# Tuning a nanobody against an antibiotic biosynthesis monooxygenase

A lone arginine stood on the helical side of the binding site, among leucines and a phenylalanine and across from a stretch of β-strand. The target was an antibiotic biosynthesis monooxygenase from Hyphomicrobiales, and the binder was a 125-residue nanobody. All structures and effects on binding described here were computed, and none was measured.

Target sequence: MPKFANVVTIEVAPGRRDQVVALLAAHKARLKSEPGTLQFEVLLPKDDDTKVLSFEMYRDAAAFEVHLNGASLAQLREETAGMVMKLHGVHCAVVD

Starting nanobody: QVQLVESGGGLVQAGGSLRLACIASGRTFSINVMAWFRQAPGKEREFVAAINDSGSRTYYGESVKGRFTISRDNAKNTVYLQMNRLKPEDTAVYFCAASIWDDFGAGRPNVYDFWGQGTQVTVSS

This is the structural model for those sequences.
């Protein structure tokens, strides 16, 4: 099955980027218990302090679905309430 | 932070059509996915349709596929549900929902952050 990548742009509320980054780091640590989640990186755009990005790699699309239903993401949604203005993911195939 | 108000419900004969609208207000730039759910008396809330922020992807419940069409006008912050060939089984309260998150898993009610109060649709035989 082909790997599934998701490149996420998170628009953060003013003054909340550091908190969102900390919560994403905690989320990343919890993902060690999701074996189909192969990589999760938190990225800061160098010239835009209103955003945080994540680069996410999954074994396949089914593993991404497991992540979407997972307890760690549910916790992240609750923890970031009021801090995230909009989240948009670009679903990508991996070019070998 | 986002308010959703549905309109366009009412009484219609079987085989007829209705068009529902849901107008979003407040922090509407945050909205990614908009959707319709419905709930008939004594039944659980059922997914009807969803549409992503650009309108490039749409999703339908099996019971409405081919009869209902979701569309969106982002300039008016409005989502529409065109309901054709209505059946008595379509009788329900129809709820508008919105999420700030990705449209993957759009048929699941727990991914929606904001809900309208609902509009009644009654289809007589």
């Amino acid at each position: 099955m082909p790997k599934f990548a998701n490149v996420v742009t998170i628009e953060v509320a003013p003054g909340r980027r550091d908190q969102v980054v900390a919560l994403l780091a905690a989320h990343k640590a919890r993902l060690k218990s999701e074996p189909g989640t192969l990589q999760f990186e938190v990225l800061l755009p160098k010239d835009d302090d209103t955003k945080v990005l994540s680069f996410e790699m999954y074994r396949d699309a089914a593993a991404f679905e497991v992540h979407l239903n997972g307890a760690s993401l549910a916790q992240l949604r609750e923890e970031t309430a009021g801090m995230v203005m909009k989240l948009h993911g670009v679903h990508c195939a991996v070019v070998d | 932070q986002v308010q959703l108000v549905e309109s366009g419900g009412g009484l219609v004969q079987a085989g007829g059509s209705l068009r529902l609208a849901c107008i979003a207000s407040g922090r509407t730039f945050s909205i990614n996915v908009m959707a319709w759910f419905r709930q008939a008396p004594g039944k659980e809330r059922e997914f009807v349709a969803a549409i992503n922020d650009s309108g490039s992807r749409t999703y339908y419940g099996e019971s409405v596929k081919g009869r209902f069409t979701i569309s969106r006008d982002n300039a008016k912050n409005t989502v529409y549900l065109q309901m054709n060939r209505l059946k008595p089984e379509d009788t329900a309260v129809y709820f508008c929902a919105a999420s700030i998150w990705d449209d993957f898993g759009a048929g699941r009610p727990n991914v929606y952050d904001f809900w309208g109060q609902g509009t009644q649709v009654t289809v007589s035989s």

Residues were numbered sequentially along each chain, without an antibody numbering scheme. Each candidate was made from the best design so far, called the template, and compared with it.

## Candidate 1

R27Q in CDR1, with W101F and R108T in CDR3, gave a poorer predicted binder. In the template, Arg27 rested on target Met85, Trp101 lay against target Leu73, Arg77 and Leu87, and Arg108 hydrogen-bonded to target Asn69. All three replacements were smaller and may have covered less surface, but the candidate could not be placed reliably. The starting design remained the template.

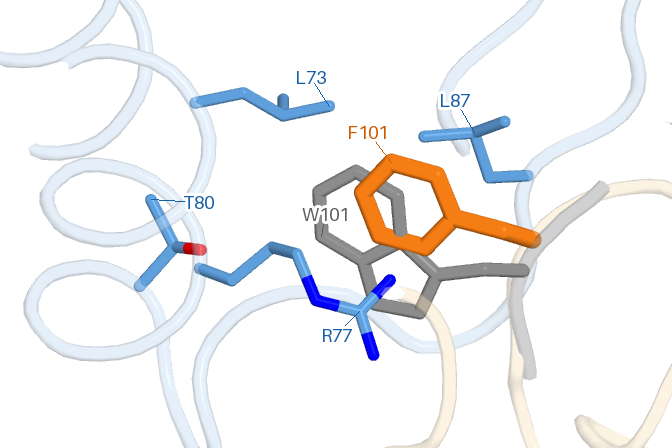
W101F near target Leu73, Arg77, Thr80 and Leu87, with the old side chain gray, the new one orange and target residues blue. Here and below, any dashes link polar atoms that lie close in one sampled model; the discussion ignores those that don't recur across predictions.

## Candidate 2

With S30Q and N32E in CDR1, the modelled interaction got stronger. Gln30 kept serine's hydrogen bond to the backbone of target Met85 and added packing there. Glu32 gave up asparagine's bond to the target Leu87 backbone, but lay along target residues 86 to 88, forming a salt bridge with Lys86 and a hydrogen bond with His88.

Elsewhere, binder Asp102 gained contact with target His88, while binder Asp53 lost its bridge to target Lys86 and binder Phe104 eased off the helix. The longer CDR1 side chains plausibly repaid those losses. This candidate became the template.

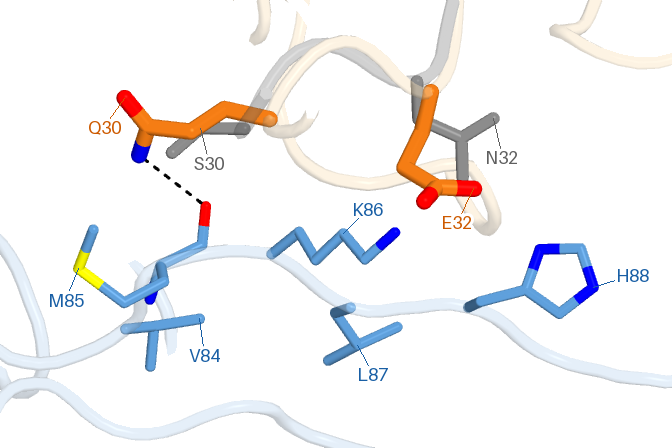
S30Q and N32E beside target Met85, Lys86, Leu87 and His88.

## Candidate 3

E32R in CDR1 and Y112G in CDR3 came out far behind in the prediction, with no dependable pose. Arginine put a positive charge where Glu32 had paired with target Lys86, inviting repulsion. Tyr112 had only grazed target Arg77, though glycine could have loosened the loop. Neither mutation was kept.

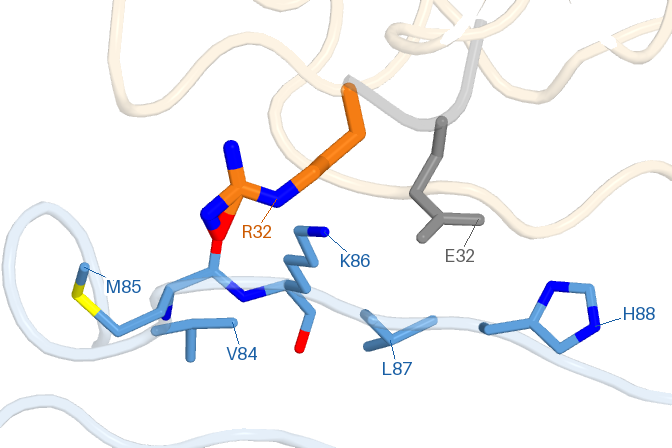
E32R beside target Lys86, Leu87 and His88.

## Candidate 4

The pair E32D in CDR1 and D103W in CDR3 was expected to hurt binding. Asp32 kept the charge but had less reach toward target Lys86 and His88. Trp103 removed a carboxylate that had hydrogen-bonded to target Asn6 and His91. The pose was uncertain, either change could have been responsible, and the template stood.

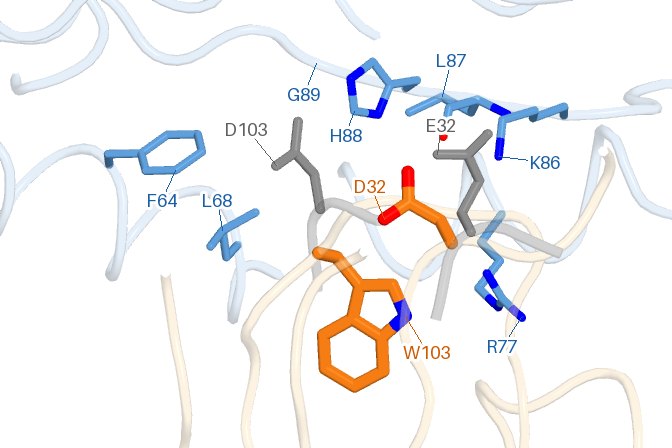
E32D and D103W with target Phe64, Leu68, Lys86 and His88.

## Candidate 5

Y112F and D113W, both in CDR3, were predicted to make the nanobody bind far more weakly. The first removed only a hydroxyl from a residue at the fringe of the interface. The second removed the salt bridge partner of target Arg77 and seemed the likelier cause, although no reliable pose was available to show it. Both were discarded.

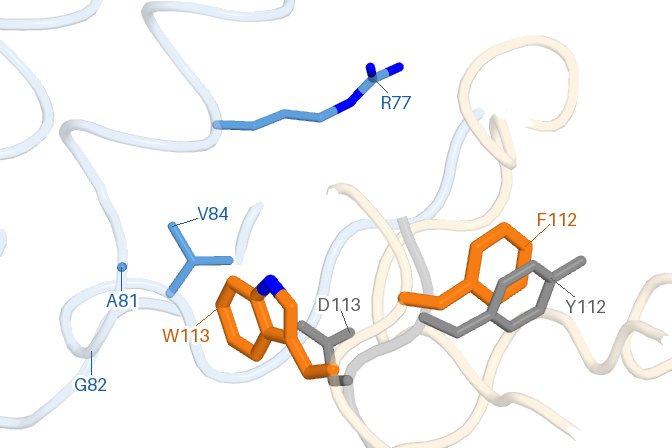
Y112F and D113W near target Arg77, Ala81 and Val84.

## Candidate 6

D102E in CDR3 left predicted binding about the same. Like aspartate, glutamate paired its backbone with target Leu87, packed and hydrogen-bonded against target His88, and bonded to the target Gly89 backbone. Binder Ser99 lost a hydrogen bond to target Arg77. The position apparently had room for an extra methylene but gained nothing from it, so Asp102 stayed.

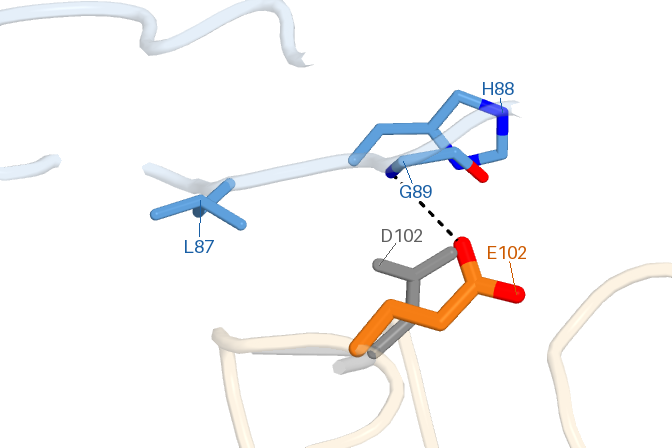
D102E beside target Leu87, His88 and Gly89.

## Candidate 7

The CDR3 mutations D102T, D103W and D113Q produced a much poorer predicted binder, whose position was unresolved. They removed three carboxylates at once: Asp102 had engaged target His88, Asp103 target Asn6 and His91, and Asp113 target Arg77. The loss could not be divided among them, and the template was retained.

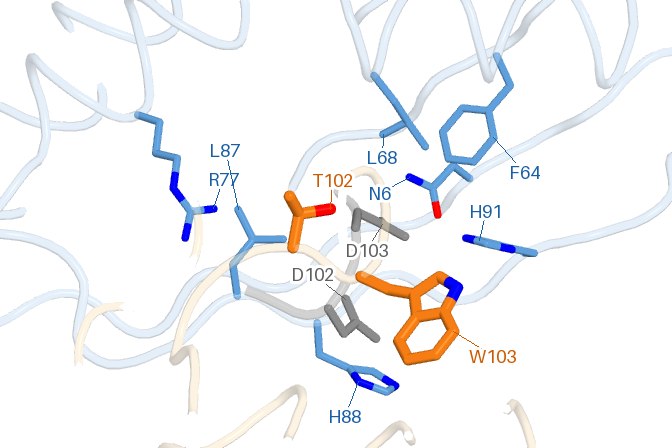
D102T and D103W, laid onto the template's pose, near target Asn6, His88 and His91.

## Candidate 8

D102N in CDR3 came out ahead in the prediction. Asn102 preserved the bonds to the backbone of target Leu87 and Gly89 and the packing on target His88. The hydrogen bond to that histidine dropped out, as did binder Gln30's packing on target Met85, so the contacts did not explain the gain. A neutral amide may have cost less to bury than either acid. The mutation was carried forward.

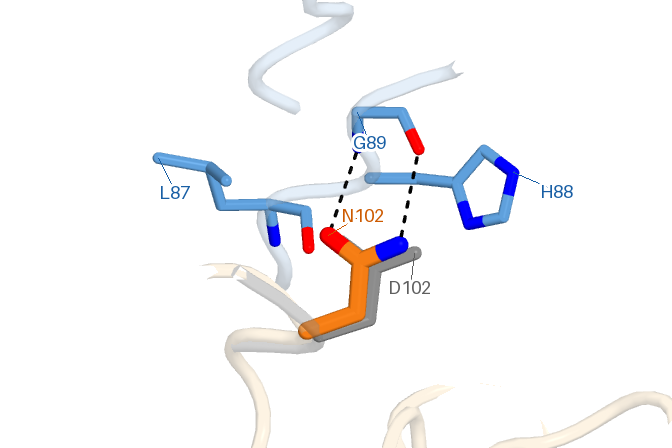
D102N beside target Leu87, His88 and Gly89.

## Candidate 9

When R27Q in CDR1 was combined with I100E and F104Y in CDR3, the modelled interaction got far weaker and the pose became doubtful. Arg27 and Phe104 had only brushed the target. Ile100, however, had packed on target Val84 and Met85 and paired its backbone with target Leu87. A charge probably suited that nonpolar patch poorly. The template did not change.

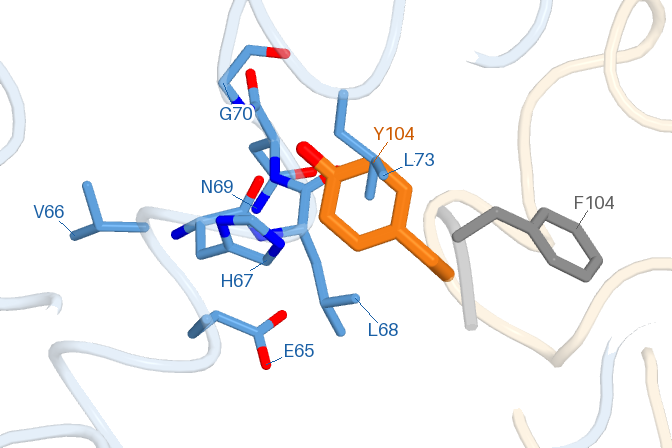
F104Y, laid onto the template's pose, near target Leu68, Asn69 and Leu73.

## Candidate 10

G105R and R108K in CDR3 made a better predicted binder. Gly105 had scarcely reached the target helix, whereas Arg105 formed a salt bridge with target Glu65 and both packed and hydrogen-bonded against target Asn69. Lys108 also bonded to that asparagine, which Arg108 had by then only skimmed.

Binder Phe29 and Gln30 gained packing on target Met85, while binder Arg57 lost its bond to target His91 and Trp101 its packing on target Leu76. The new polar contacts may have outweighed those losses. Both mutations joined the template.

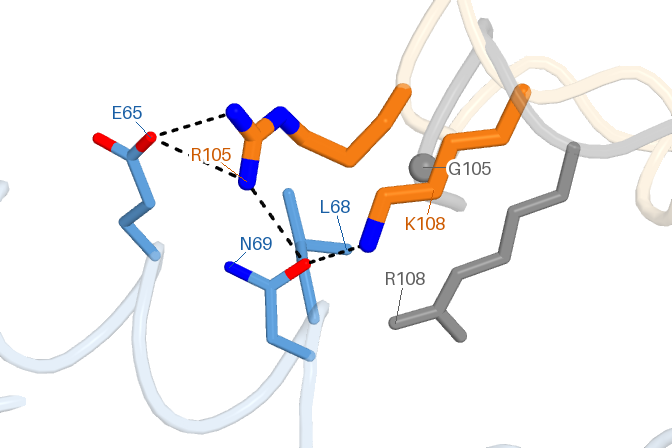
G105R and R108K beside target Glu65, Leu68 and Asn69.

## Candidate 11

Q30S and E32N in CDR1, with R105L in CDR3, fell far behind in the prediction. Ser30 still bonded to the target Met85 backbone but no longer packed there. Asn32 exchanged its contacts with target Lys86 and His88 for a bond to the target Leu87 backbone, and Leu105 made no lasting contact. Binder Asp53 gained a bond to target His88, but binder Asn102 lost its backbone pairing with target Leu87. A looser hold on both strand and helix was the likely cost, and the candidate was dropped.

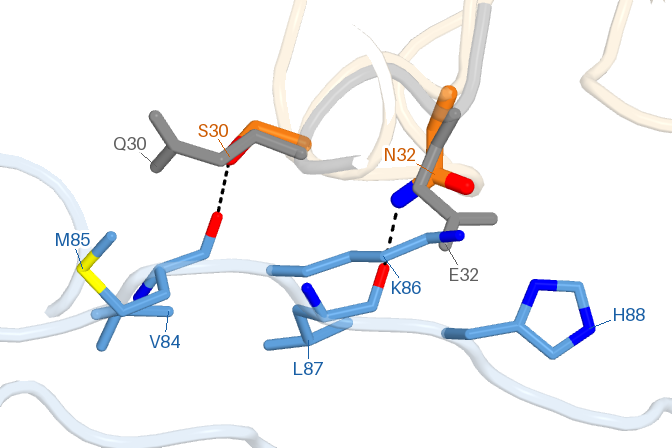
Q30S and E32N beside target Met85, Lys86, Leu87 and His88.

## Candidate 12

I100W, W101D and D103Y in CDR3 were expected to hurt binding severely. Trp100 added bulk where isoleucine had met target Val84. Asp101 replaced the large ring against target Leu73, Arg77 and Leu87 with a small acid, and Tyr103 removed the acid that had bonded to target Asn6 and His91. Each was a plausible mismatch, but no trustworthy pose emerged. None was adopted.

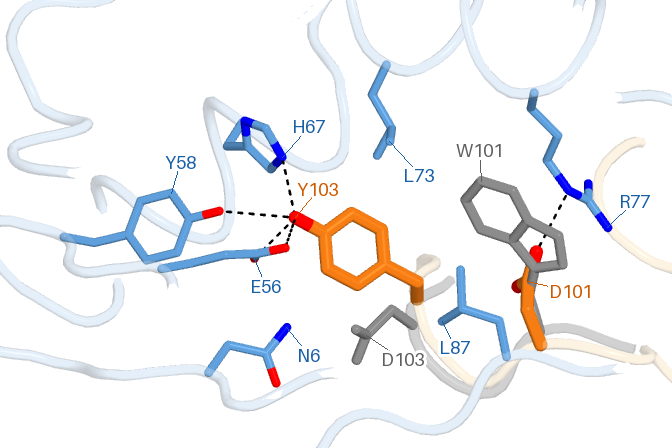
W101D and D103Y near target Asn6, Leu73, Arg77 and Leu87.

## Candidate 13

With E32T in CDR1 and F104I and R105A in CDR3, the nanobody was predicted to bind more tightly. Thr32 kept only packing on target Lys86. Ile104, like phenylalanine, just brushed target Leu68, and Ala105 gave up the bonds to target Glu65 and Asn69. Packing by CDR1 on target Met85 and a hydrogen bond from binder Asn102 to target His88 also went.

In return, binder Asp53 bonded to target His88, Trp101 regained target Leu76, and Asp103 packed on target Phe64. Smaller neighbors may have let the center of CDR3 settle better, although no mutation could be credited alone. The candidate became the template despite losing two salt bridges.

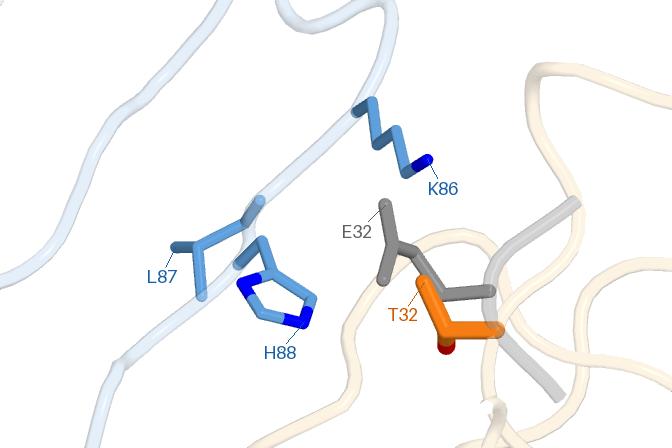
E32T beside target Lys86, Leu87 and His88.

## Candidate 14

I31L in CDR1 and D103E in CDR3 left the modelled interaction much weaker. Position 31 went from no stable contact to a light touch on target Lys86, and binder Ile100 gained packing on target Met85. Glu103 lost aspartate's bonds to target Asn6 and His91 and its packing on target Phe64, meeting target Leu87 and Gly89 instead. Since the charge was unchanged, this suggested that length mattered at 103. The template was kept.

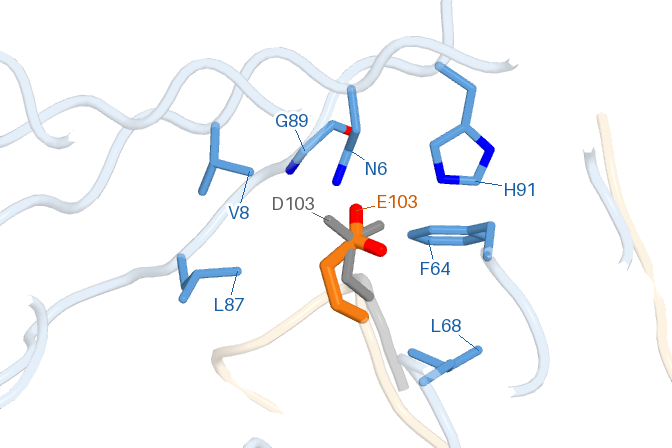
D103E among target Asn6, Phe64, Leu87, Gly89 and His91.

## Candidate 15

Q30S in CDR1, with N102D and K108Y in CDR3, yielded a far poorer predicted binder. Ser30 kept the bond to the target Met85 backbone, Asp102 added one to target His88, and Tyr108 grazed target Asn69 as lysine had. Binder Arg57 gained packing on target His91. These contacts did not account for the drop, although the return to aspartate reversed an earlier favorable mutation. All three were set aside.

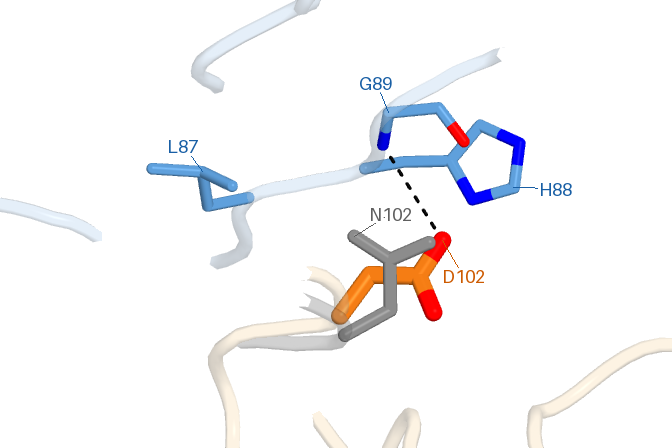
N102D beside target Leu87, His88 and Gly89.

## Candidate 16

R57W in CDR2, with S99Y and D113P in CDR3, came out well behind in the prediction, a large drop with no settled pose. Arg57 had hydrogen-bonded to target His91. Tyr99 put a large ring where serine had lightly touched target Arg77, and Pro113 removed that arginine's salt bridge partner while constraining the backbone. Any of these could have contributed, and the template remained.

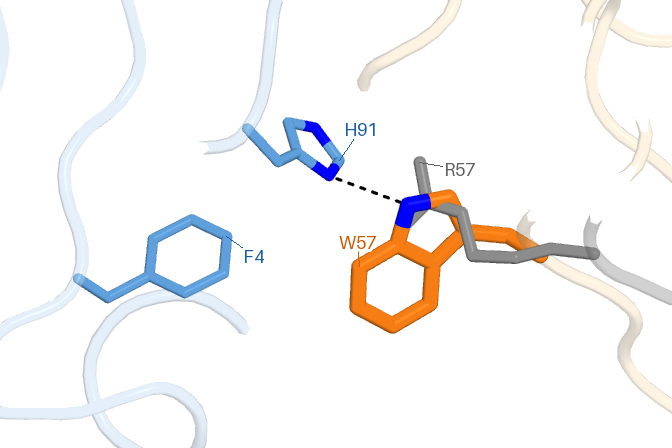
R57W near target Phe4 and His91.

## Candidate 17

N110T in CDR3 made no appreciable difference to predicted binding. Both small polar residues made only glancing contact with target Arg77, so there was probably little to gain or lose. Asn110 was retained.

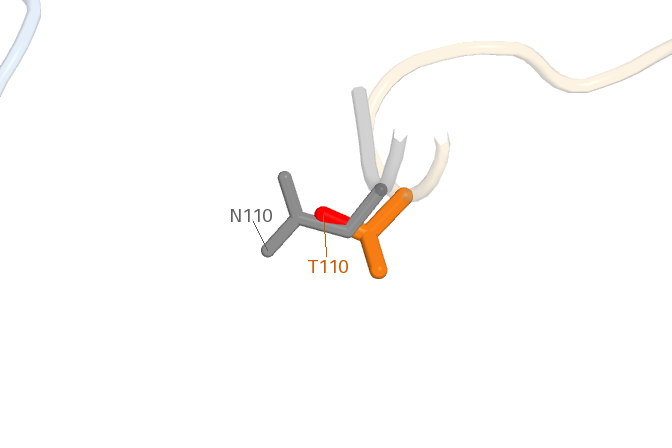
N110T, with no target residue close enough to be drawn.

## Candidate 18

D103Q and I104K in CDR3 were predicted to weaken binding greatly. Gln103 was longer than the aspartate that had bonded to target Asn6 and His91, and uncharged. Lys104 brought a positive charge to a position near target Leu68 and Arg77. Both changes could have been unfavorable, but the placement was too uncertain to tell. Neither was carried forward.

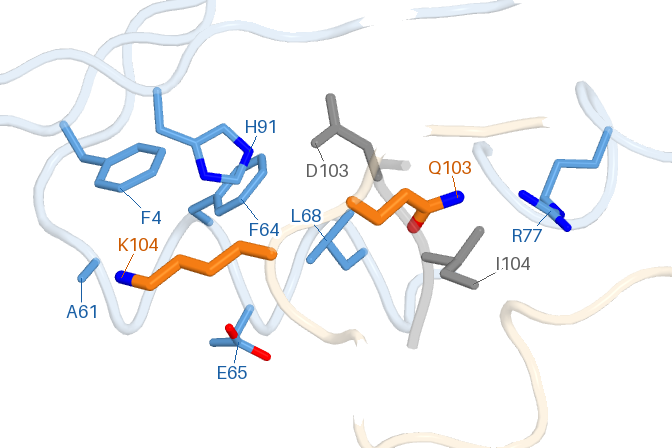
D103Q and I104K near target Phe64, Leu68, Arg77 and His91.

## Candidate 19

I100L, V111I and D113L in CDR3 gave a much weaker modelled interaction, without a reliable pose. The first two were modest changes to residues that had packed on target Val84 and Arg77, respectively. Leu113 could not replace aspartate's salt bridge to that arginine, making it the leading suspect. The template stood.

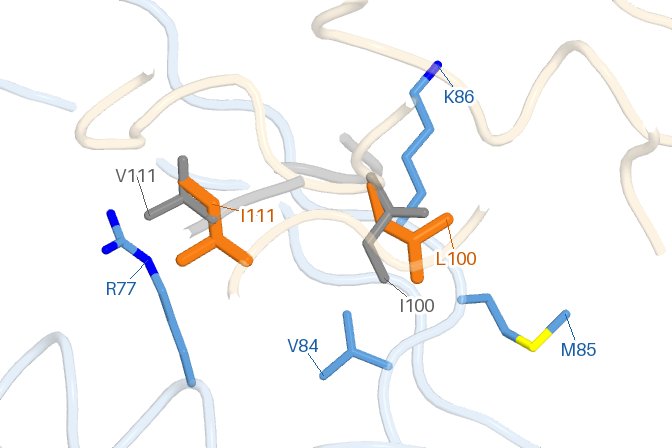
I100L and V111I near target Arg77, Val84 and Met85.

## The best design and what the predictions favored

Candidate 13 was the best design, a far better predicted binder than the start, with a confidently modelled interface. It carried S30Q, N32T, D102N, F104I, G105A and R108K.

Final sequence: QVQLVESGGGLVQAGGSLRLACIASGRTFQITVMAWFRQAPGKEREFVAAINDSGSRTYYGESVKGRFTISRDNAKNTVYLQMNRLKPEDTAVYFCAASIWNDIAAGKPNVYDFWGQGTQVTVSS

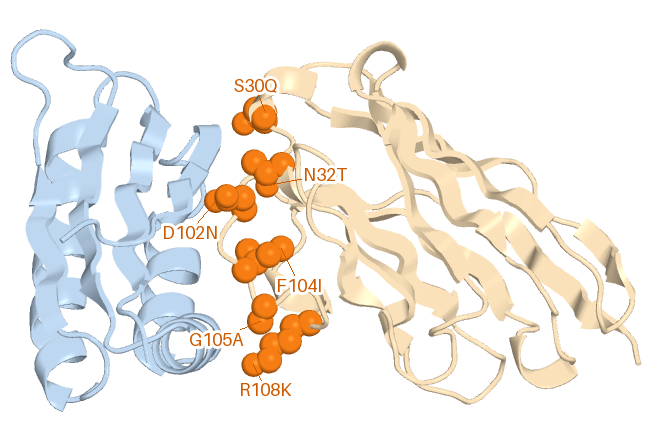
The final complex, with the target pale blue, the binder pale orange and side chains that differ from the start as orange spheres.

The predictions favored a binder that followed the target strand from Met85 to Gly89. Binder Ile100 and Asn102 paired their backbones with target Leu87, and neutral asparagine was preferred at 102, where the two acids performed alike. Nonpolar Ile100 covered target Val84, while the large ring of Trp101 lay against target Leu73, Leu76, Arg77 and Leu87.

Two short acids completed the core: binder Asp103 against target Asn6 and His91, and binder Asp113 against target Arg77, which binder Val111 also held. Every candidate that altered 100, 101, 103 or 113 fell behind, although always with other mutations present.

Around this core, binder Gln30 bonded to target Met85, Asp53 to target His88 and Arg57 to target His91. The best combination had compact, uncharged residues at 32, 104 and 105, so salt bridges at the rim were dispensable. The predictions argued against bulk or extra length at 103, loss of the acid at 113, and charge at 100 or 101.